Editing a nanobody against a SufE family protein

The target is a SufE family protein from a Chromatiales bacterium: METLERIIETFEFFEDWEDRYRYLEELGERLSAFPEGLKTPEHLVHGCVSQVWVVAEPQPGSQPTVLRFRGDSDTPIIKGILAILLAMYDGRTPDEALALEPDELFQRLGIYEHLSPNRHVGVYAMVEKFRNLARACRRAA

The starting nanobody, numbered sequentially rather than by an antibody scheme, is: DVQLQESGGGLVQAGGSLRLSCAASGSILSFILVGWWRQAPGKEREFVARILFRDNIKLADSVKGRFTISIDSAENTLALQMNRLKPEDTAVYYCFAFDGTKYWGQGTQVTVSS

In silico complex, binder last:
Amino acid sequence: METLERIIETFEFFEDWEDRYRYLEELGERLSAFPEGLKTPEHLVHGCVSQVWVVAEPQPGSQPTVLRFRGDSDTPIIKGILAILLAMYDGRTPDEALALEPDELFQRLGIYEHLSPNRHVGVYAMVEKFRNLARACRRAA
Amino acid sequence: DVQLQESGGGLVQAGGSLRLSCAASGSILSFILVGWWRQAPGKEREFVARILFRDNIKLADSVKGRFTISIDSAENTLALQMNRLKPEDTAVYYCFAFDGTKYWGQGTQVTVSS
């Protein structure tokens, strides 16, 4: 599994967007398989042009409780962005997850600068889905 | 731990050719990027050629049309074919691989005489 730190270092190693874009697609291709049974309307990220699914589960027995996130998309570049979000959010407590600032990271990596406006909206919706799942898990604890 | 070993360097007259090879201890195809950098005396190490994701090739402007980079998957090696060599190509040539961690070979000397 690629750590967030290695993802950032790799992005910043590449000087041009073409190489960074190809790296995003590669990250998406390396995501763990997402079960077809989890591709349901409940797990869908609303507001995306692409189809995007995200689930989160508290890890039973963890103290403090940590979350495991999984996701998929039908669009390679979006799946790559999702891979970055998974690297940020997976294995964190709900409070740690809610303190994360993925928009700042995406700006730093040049992602927002190079995405179309429709994809900006989709990325914001994805980030909000992760936050909502973390809030839901915090309330249940 | 990845190890890279260059071979094929040497002395050649201007206009001549050399083929460098780099053997990797792990699968060459497993890296995000593989390539060649070079360092002339008193200069910083500079980019020569690389392959990104097994098939996306980029070469430095100074070597386009003269150098060719390739992977031999059967031999698990990275190659640099250098044609029409010039004295300014004189340098130590380093094999490089990247998988999130940077790996450098020990280098092989290429000397191009006039």

Every structure and binding outcome described here is computed, not measured.

The first mutant carries F53L in CDR2, where the binder's Phe53 rests against the target's Arg22, Tyr23 and Glu26. Is predicted binding diminished?

No, it is enhanced, and this mutant becomes the current lead. Leu53 stays against target Arg22 and Glu26 but leaves Tyr23. A compact, branched side chain may fit this helical surface more easily than a rigid ring.

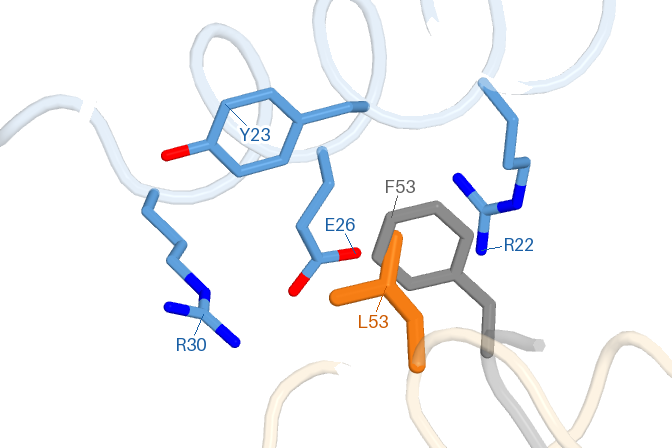
F53L is shown with the old side chain in gray, the new one in orange, and target Arg22, Tyr23, Glu26 and Arg30 in blue. Here and below, any dashes link polar atoms that lie close in one sampled model; the text follows the consensus of the predictions, so the two can differ.

The next mutant combines L33G, F98L and G100K. In the current lead, Leu33 grazes target Phe13 and Phe14, Phe98 lies against target Thr10 and Phe13, and Gly100 just reaches target Glu9. In what direction, if any, would these edits move binding?

Sharply downward, by prediction, so they are dropped. The mutant cannot be placed reliably on the target, leaving no new contacts to interpret. Shrinking two hydrophobic side chains near target Phe13 is a plausible cause, but no edit is isolated.

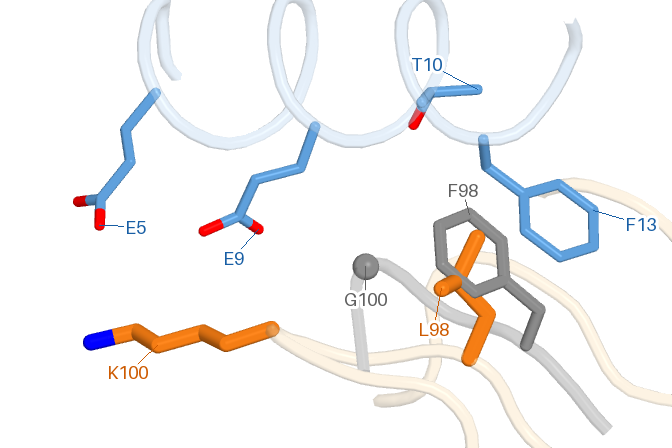
F98L and G100K are shown with target Glu5, Glu9, Thr10 and Phe13.

The binder's Leu53 contacts target Arg22 and Glu26, its Lys58 pairs with target Asp16, and its Phe96 sits on target Phe13. Is binding lower or higher after L53R, K58Y and F96L together?

Predicted binding is much lower, and the current lead stands. Again, no dependable binding geometry emerges. Losing a salt bridge, removing a ring beside target Phe13 and placing positive charge near target Arg22 could each contribute.

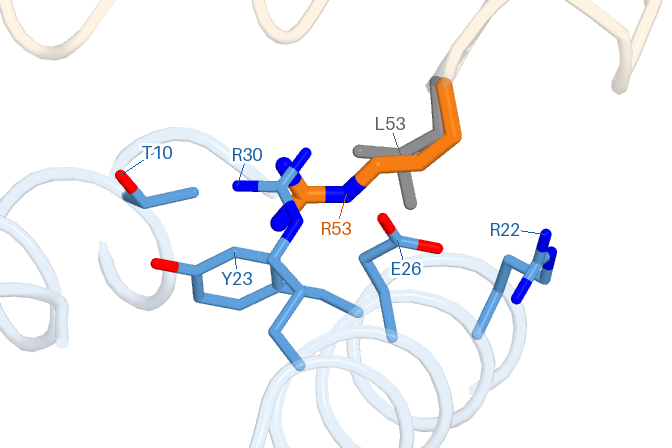
L53R, with the mutant laid onto the earlier design's pose, is shown near target Arg22, Tyr23, Glu26 and Arg30.

Imagine a mutant that differs from the current lead only by N56Y, at a CDR2 asparagine that brushes target Arg22. How would its affinity compare?

Its predicted affinity is higher, so N56Y joins F53L in the current lead. Tyr56 makes fuller contact with target Arg22, probably because a broad aromatic ring suits arginine's long chain and flat, charged tip.

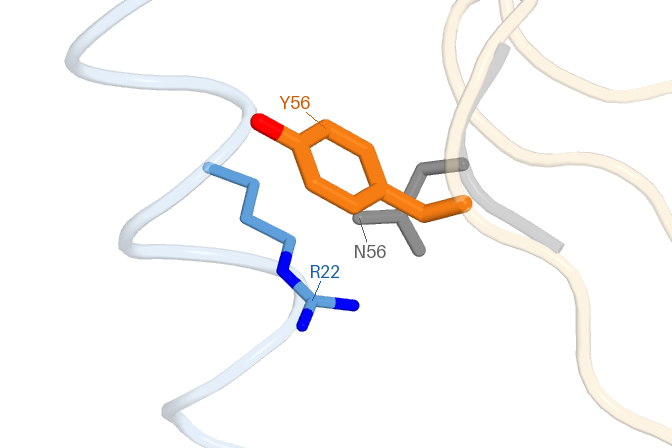
N56Y is shown beside target Arg22.

G100Q adds a side chain in CDR3, where Gly100 lightly touches target Arg6, Glu9 and Thr10. Which better describes this mutant, a stronger binder than the current lead or a weaker one?

A weaker one, as modelled, and it is set aside. Gln100 lies against target Glu2 and Arg6, with a backbone hydrogen bond to the latter. However, binder Asp99 loses its own backbone hydrogen bond to that arginine, and binder Ile32 leaves target Thr10. The new contacts seem not to repay those displaced.

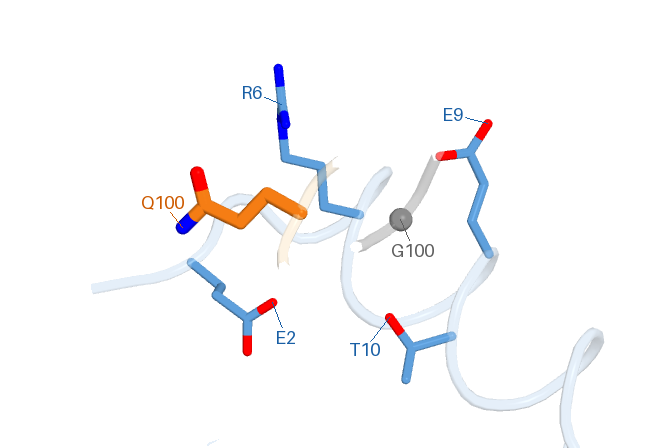
G100Q is shown with target Glu2, Arg6, Glu9 and Thr10.

Now take I32T, R50K and R54S. Binder Ile32 contacts target Thr10 and Phe14, binder Arg50 forms a salt bridge with target Asp19, and binder Arg54 forms one with target Glu26 while lying near the target's like-charged Arg30. Does this combination favor or disfavor binding?

It strongly disfavors predicted binding and is not kept. Thr32 retains only target Thr10, Lys50 still pairs with target Asp19, and Ser54 has no stable partner. Nearby binder leucines also shift their contacts. The lost salt bridge and reduced bulk at position 32 may matter, though this mutant cannot apportion the cost.

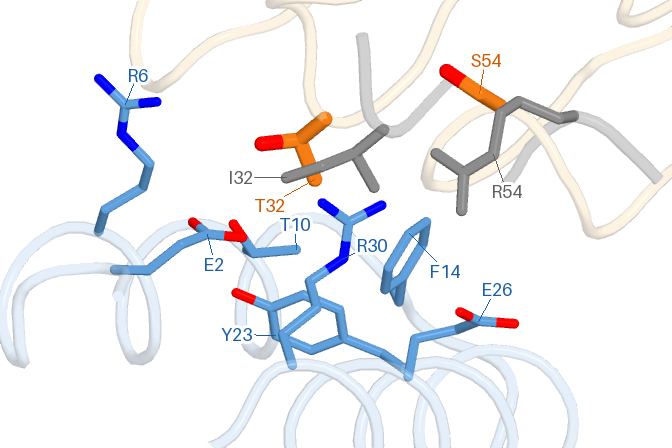
I32T and R54S are shown with target residues including Thr10, Phe14, Glu26 and Arg30.

Another mutant carries R50N, Y56T and D99Y. In the current lead, Arg50 pairs with target Asp19, Tyr56 lies on target Arg22, and Asp99 holds target Arg6 through a salt bridge and a backbone hydrogen bond. Is binding diminished?

Yes, the prediction is diminished binding, so the current lead stays. Asn50 makes no lasting contact, Thr56 only skims target Arg22, and Tyr99 rests on target Arg6 while hydrogen bonding to it and to Glu2. These neutral contacts probably cannot replace two charge pairs and the ring at position 56.

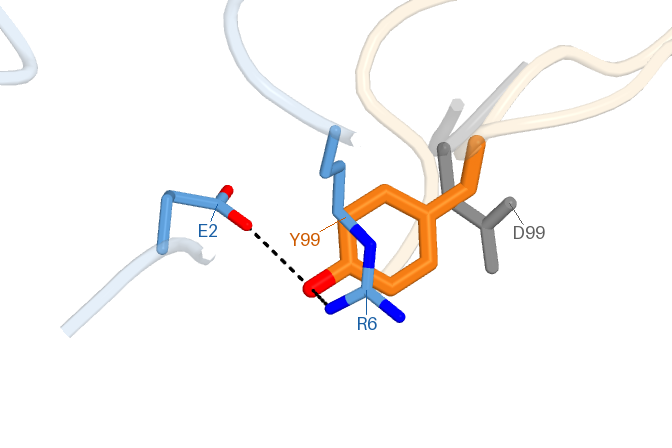
D99Y is shown with target Glu2 and Arg6.

Leu52, in the binder's CDR2, nestles against target Phe14, Asp19 and Arg22. In what direction, if any, would L52R move binding?

Far downward in the prediction, leaving the current lead unchanged. Arg52 touches target Phe14 and Tyr23, forms salt bridges with Asp19 and Glu26, and hydrogen bonds to the Asp19 backbone. Meanwhile, binder Arg54 loses target Glu26, and binder Leu53 loses target Arg22. In this setting, the new arginine appears to take a neighbor's partner and unsettle the loop.

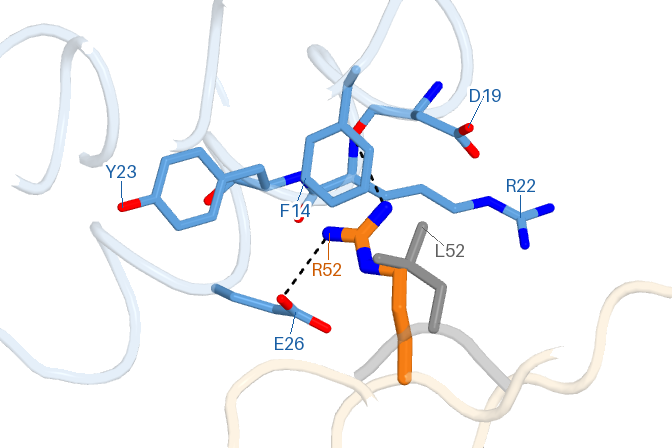
L52R is shown with target Phe14, Asp19, Arg22, Tyr23 and Glu26.

R50K alone changes the binder arginine that pairs with target Asp19. Is binding lower or higher afterward?

Lower, as computed, so Arg50 is retained. Lys50 makes the same salt bridge, and the contacts therefore do not explain the loss. Arginine's forked tip may engage the carboxylate with better geometry.

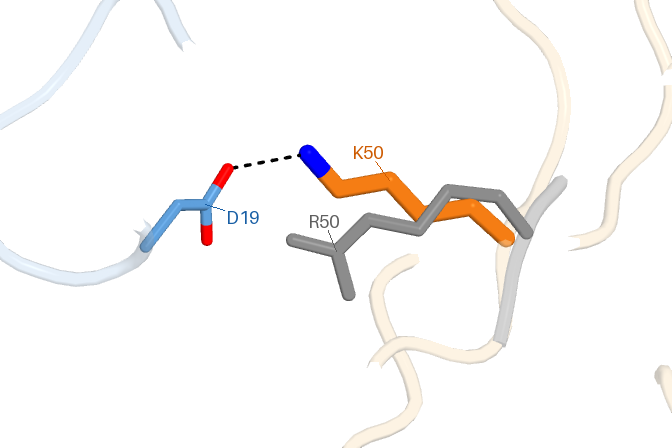
R50K is shown beside target Asp19.

Suppose the only edit is L53M, replacing the leucine that lies against target Arg22 and Glu26. How would affinity compare with that of the current lead?

Expected affinity is lower, and leucine stays. Met53 keeps target Glu26 but trades Arg22 for Tyr23. A flexible, unbranched chain may fit less snugly here.

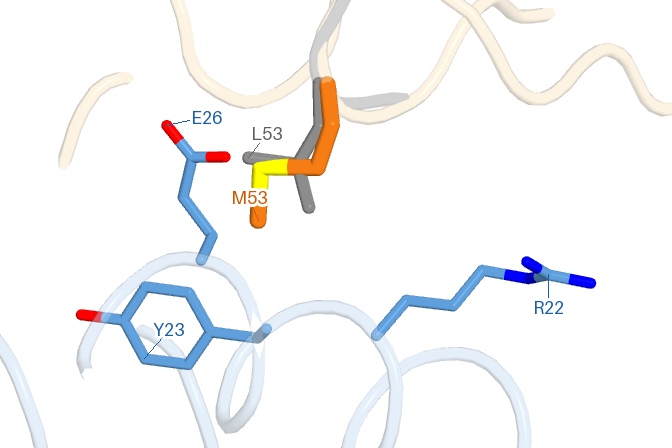
L53M is shown with target Arg22, Tyr23 and Glu26.

Consider L33E, L52R and G100Q together. Binder Leu33 skims target Phe13 and Phe14, binder Leu52 contacts target Phe14, Asp19 and Arg22, and binder Gly100 grazes target Arg6, Glu9 and Thr10. Is this mutant a stronger binder than the current lead, or a weaker one?

It is predicted to be a much stronger one, and it becomes the current lead, retaining F53L and N56Y. Glu33 rests on target Phe13. Arg52 lies against target Phe14 and pairs with Glu15 and Asp19, leaving Glu26 to binder Arg54. Gln100 contacts target Arg6 and hydrogen bonds to Glu9. Binder Ser30 and Ile32 also gain target Arg6, while binder Leu53 moves from target Glu26 toward Phe14. Binder Lys58 and Phe98 release target Asp16 and Thr10, respectively.

Since L52R and G100Q each lower predicted binding alone, their effects depend on context. The combination may let the nanobody settle differently, giving both side chains better partners.

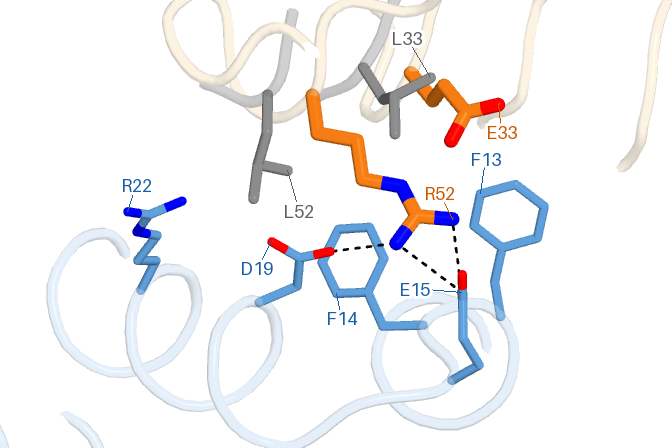
L52R and L33E are shown with target Phe13, Phe14, Glu15, Asp19 and Arg22.

L53F restores the original ring where binder Leu53 now touches target Phe14, Arg22 and Tyr23. Does it favor or disfavor binding?

It greatly disfavors modelled binding and is discarded. Phe53 touches the same three residues, and some contacts appear elsewhere, including a salt bridge from binder Asp55 to target Arg22. Yet binder Ser30 and Ile32 both lose target Arg6, suggesting that the larger ring shifts how CDR1 sits.

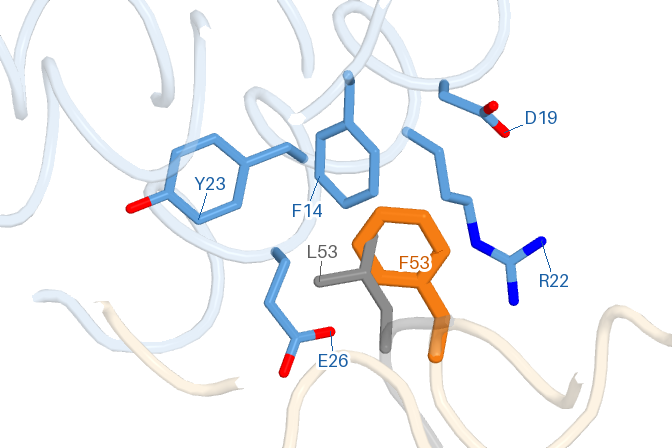
L53F is shown with target Phe14, Asp19, Arg22, Tyr23 and Glu26.

R52L reverts the binder arginine that rests on target Phe14 and pairs with Glu15 and Asp19. Is binding diminished in this mutant?

Yes, predicted binding is greatly diminished, so Arg52 stays. Leu52 touches target Phe14 and Asp19 but cannot form salt bridges. Binder Lys58 regains target Asp16, while CDR1 loses target Arg6 and binder Leu53 loses target Phe14. Arg52 thus appears to sustain the new arrangement when Glu33 and Gln100 accompany it.

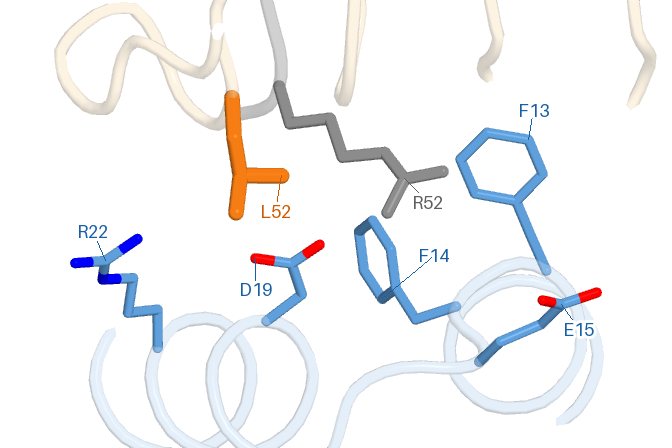
R52L is shown with target Phe13, Phe14, Glu15, Asp19 and Arg22.

Binder Arg50 pairs with target Asp19, binder Leu53 meets target Phe14, Arg22 and Tyr23, and binder Tyr56 covers target Arg22. In what direction, if any, would R50Y, L53I and Y56I move binding?

Steeply downward, by prediction, and none is carried forward. Tyr50 hardly reaches target Asp19. Both isoleucines keep their predecessors' partners, with Ile53 adding target Glu26, but binder Ile32 loses target Arg6. The missing salt bridge is a likely contributor, though its effect is not isolated.

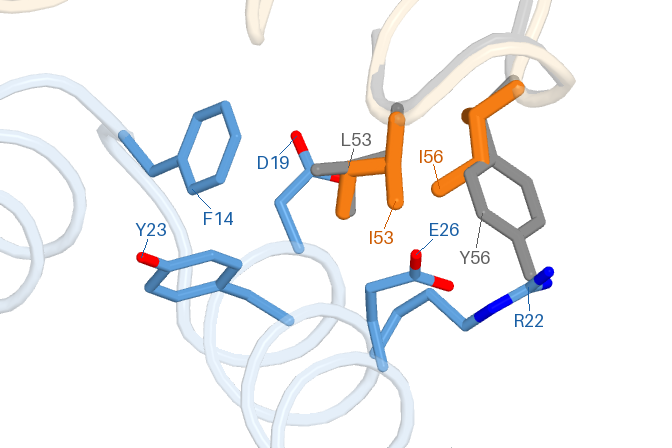
L53I and Y56I are shown with target Phe14, Asp19, Arg22, Tyr23 and Glu26.

L53W, Y56Q and Q100W replace the leucine against target Phe14, Arg22 and Tyr23, the tyrosine on target Arg22, and the glutamine that contacts target Arg6 and hydrogen bonds to Glu9. Is binding lower or higher after these edits?

Much lower, as computed, and the current lead holds. Trp53 adds contact with target Glu26 and a hydrogen bond to Asp19, but Gln56 only brushes target Asp19 and Arg22, and Trp100 loses target Glu9. CDR1 also gives up target Arg6 and Thr10, although CDR3 picks up the latter. The bulky rings may displace the binder, but the edits cannot be judged separately.

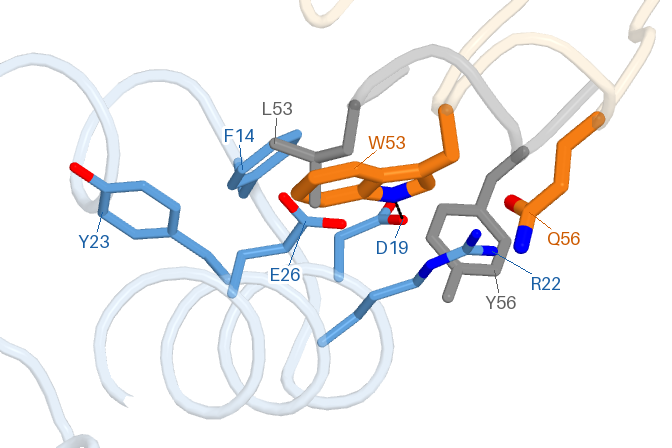
L53W and Y56Q are shown with target Phe14, Asp19, Arg22, Tyr23 and Glu26.

The best design overall carries L33E, L52R, F53L, N56Y and G100Q. Its interface is modelled with confidence, and it is predicted to bind far better than the starting nanobody: DVQLQESGGGLVQAGGSLRLSCAASGSILSFIEVGWWRQAPGKEREFVARIRLRDYIKLADSVKGRFTISIDSAENTLALQMNRLKPEDTAVYYCFAFDQTKYWGQGTQVTVSS

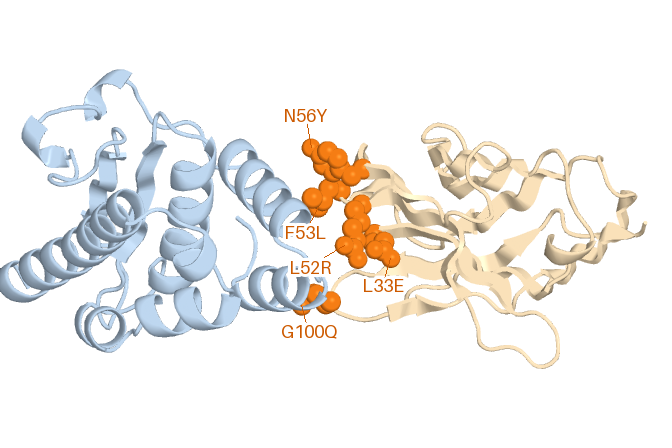
The final complex is shown with the target in pale blue, the binder in pale orange, and side chains that differ from the start as orange spheres.

Against this target, the predictions favor arginines at binder positions 50, 52 and 54, serving the target's acidic Glu15, Asp19 and Glu26. They favor a compact leucine at 53 and an aromatic tyrosine at 56, both against target Arg22. The binder's Glu33, Phe96, Phe98 and Lys102 surround target Phe13, while its Ser30, hydrophobic Ile32, acidic Asp99 and polar Gln100 engage the target helix bearing Arg6, Glu9 and Thr10.

The predictions disfavor lysine at binder position 50, phenylalanine or methionine at 53, and the tested combinations that remove a ring beside target Phe13 or a salt bridge from binder position 50 or 54. Binder Arg52 and Gln100 are favored as a set with Glu33, and neither is favored when introduced alone.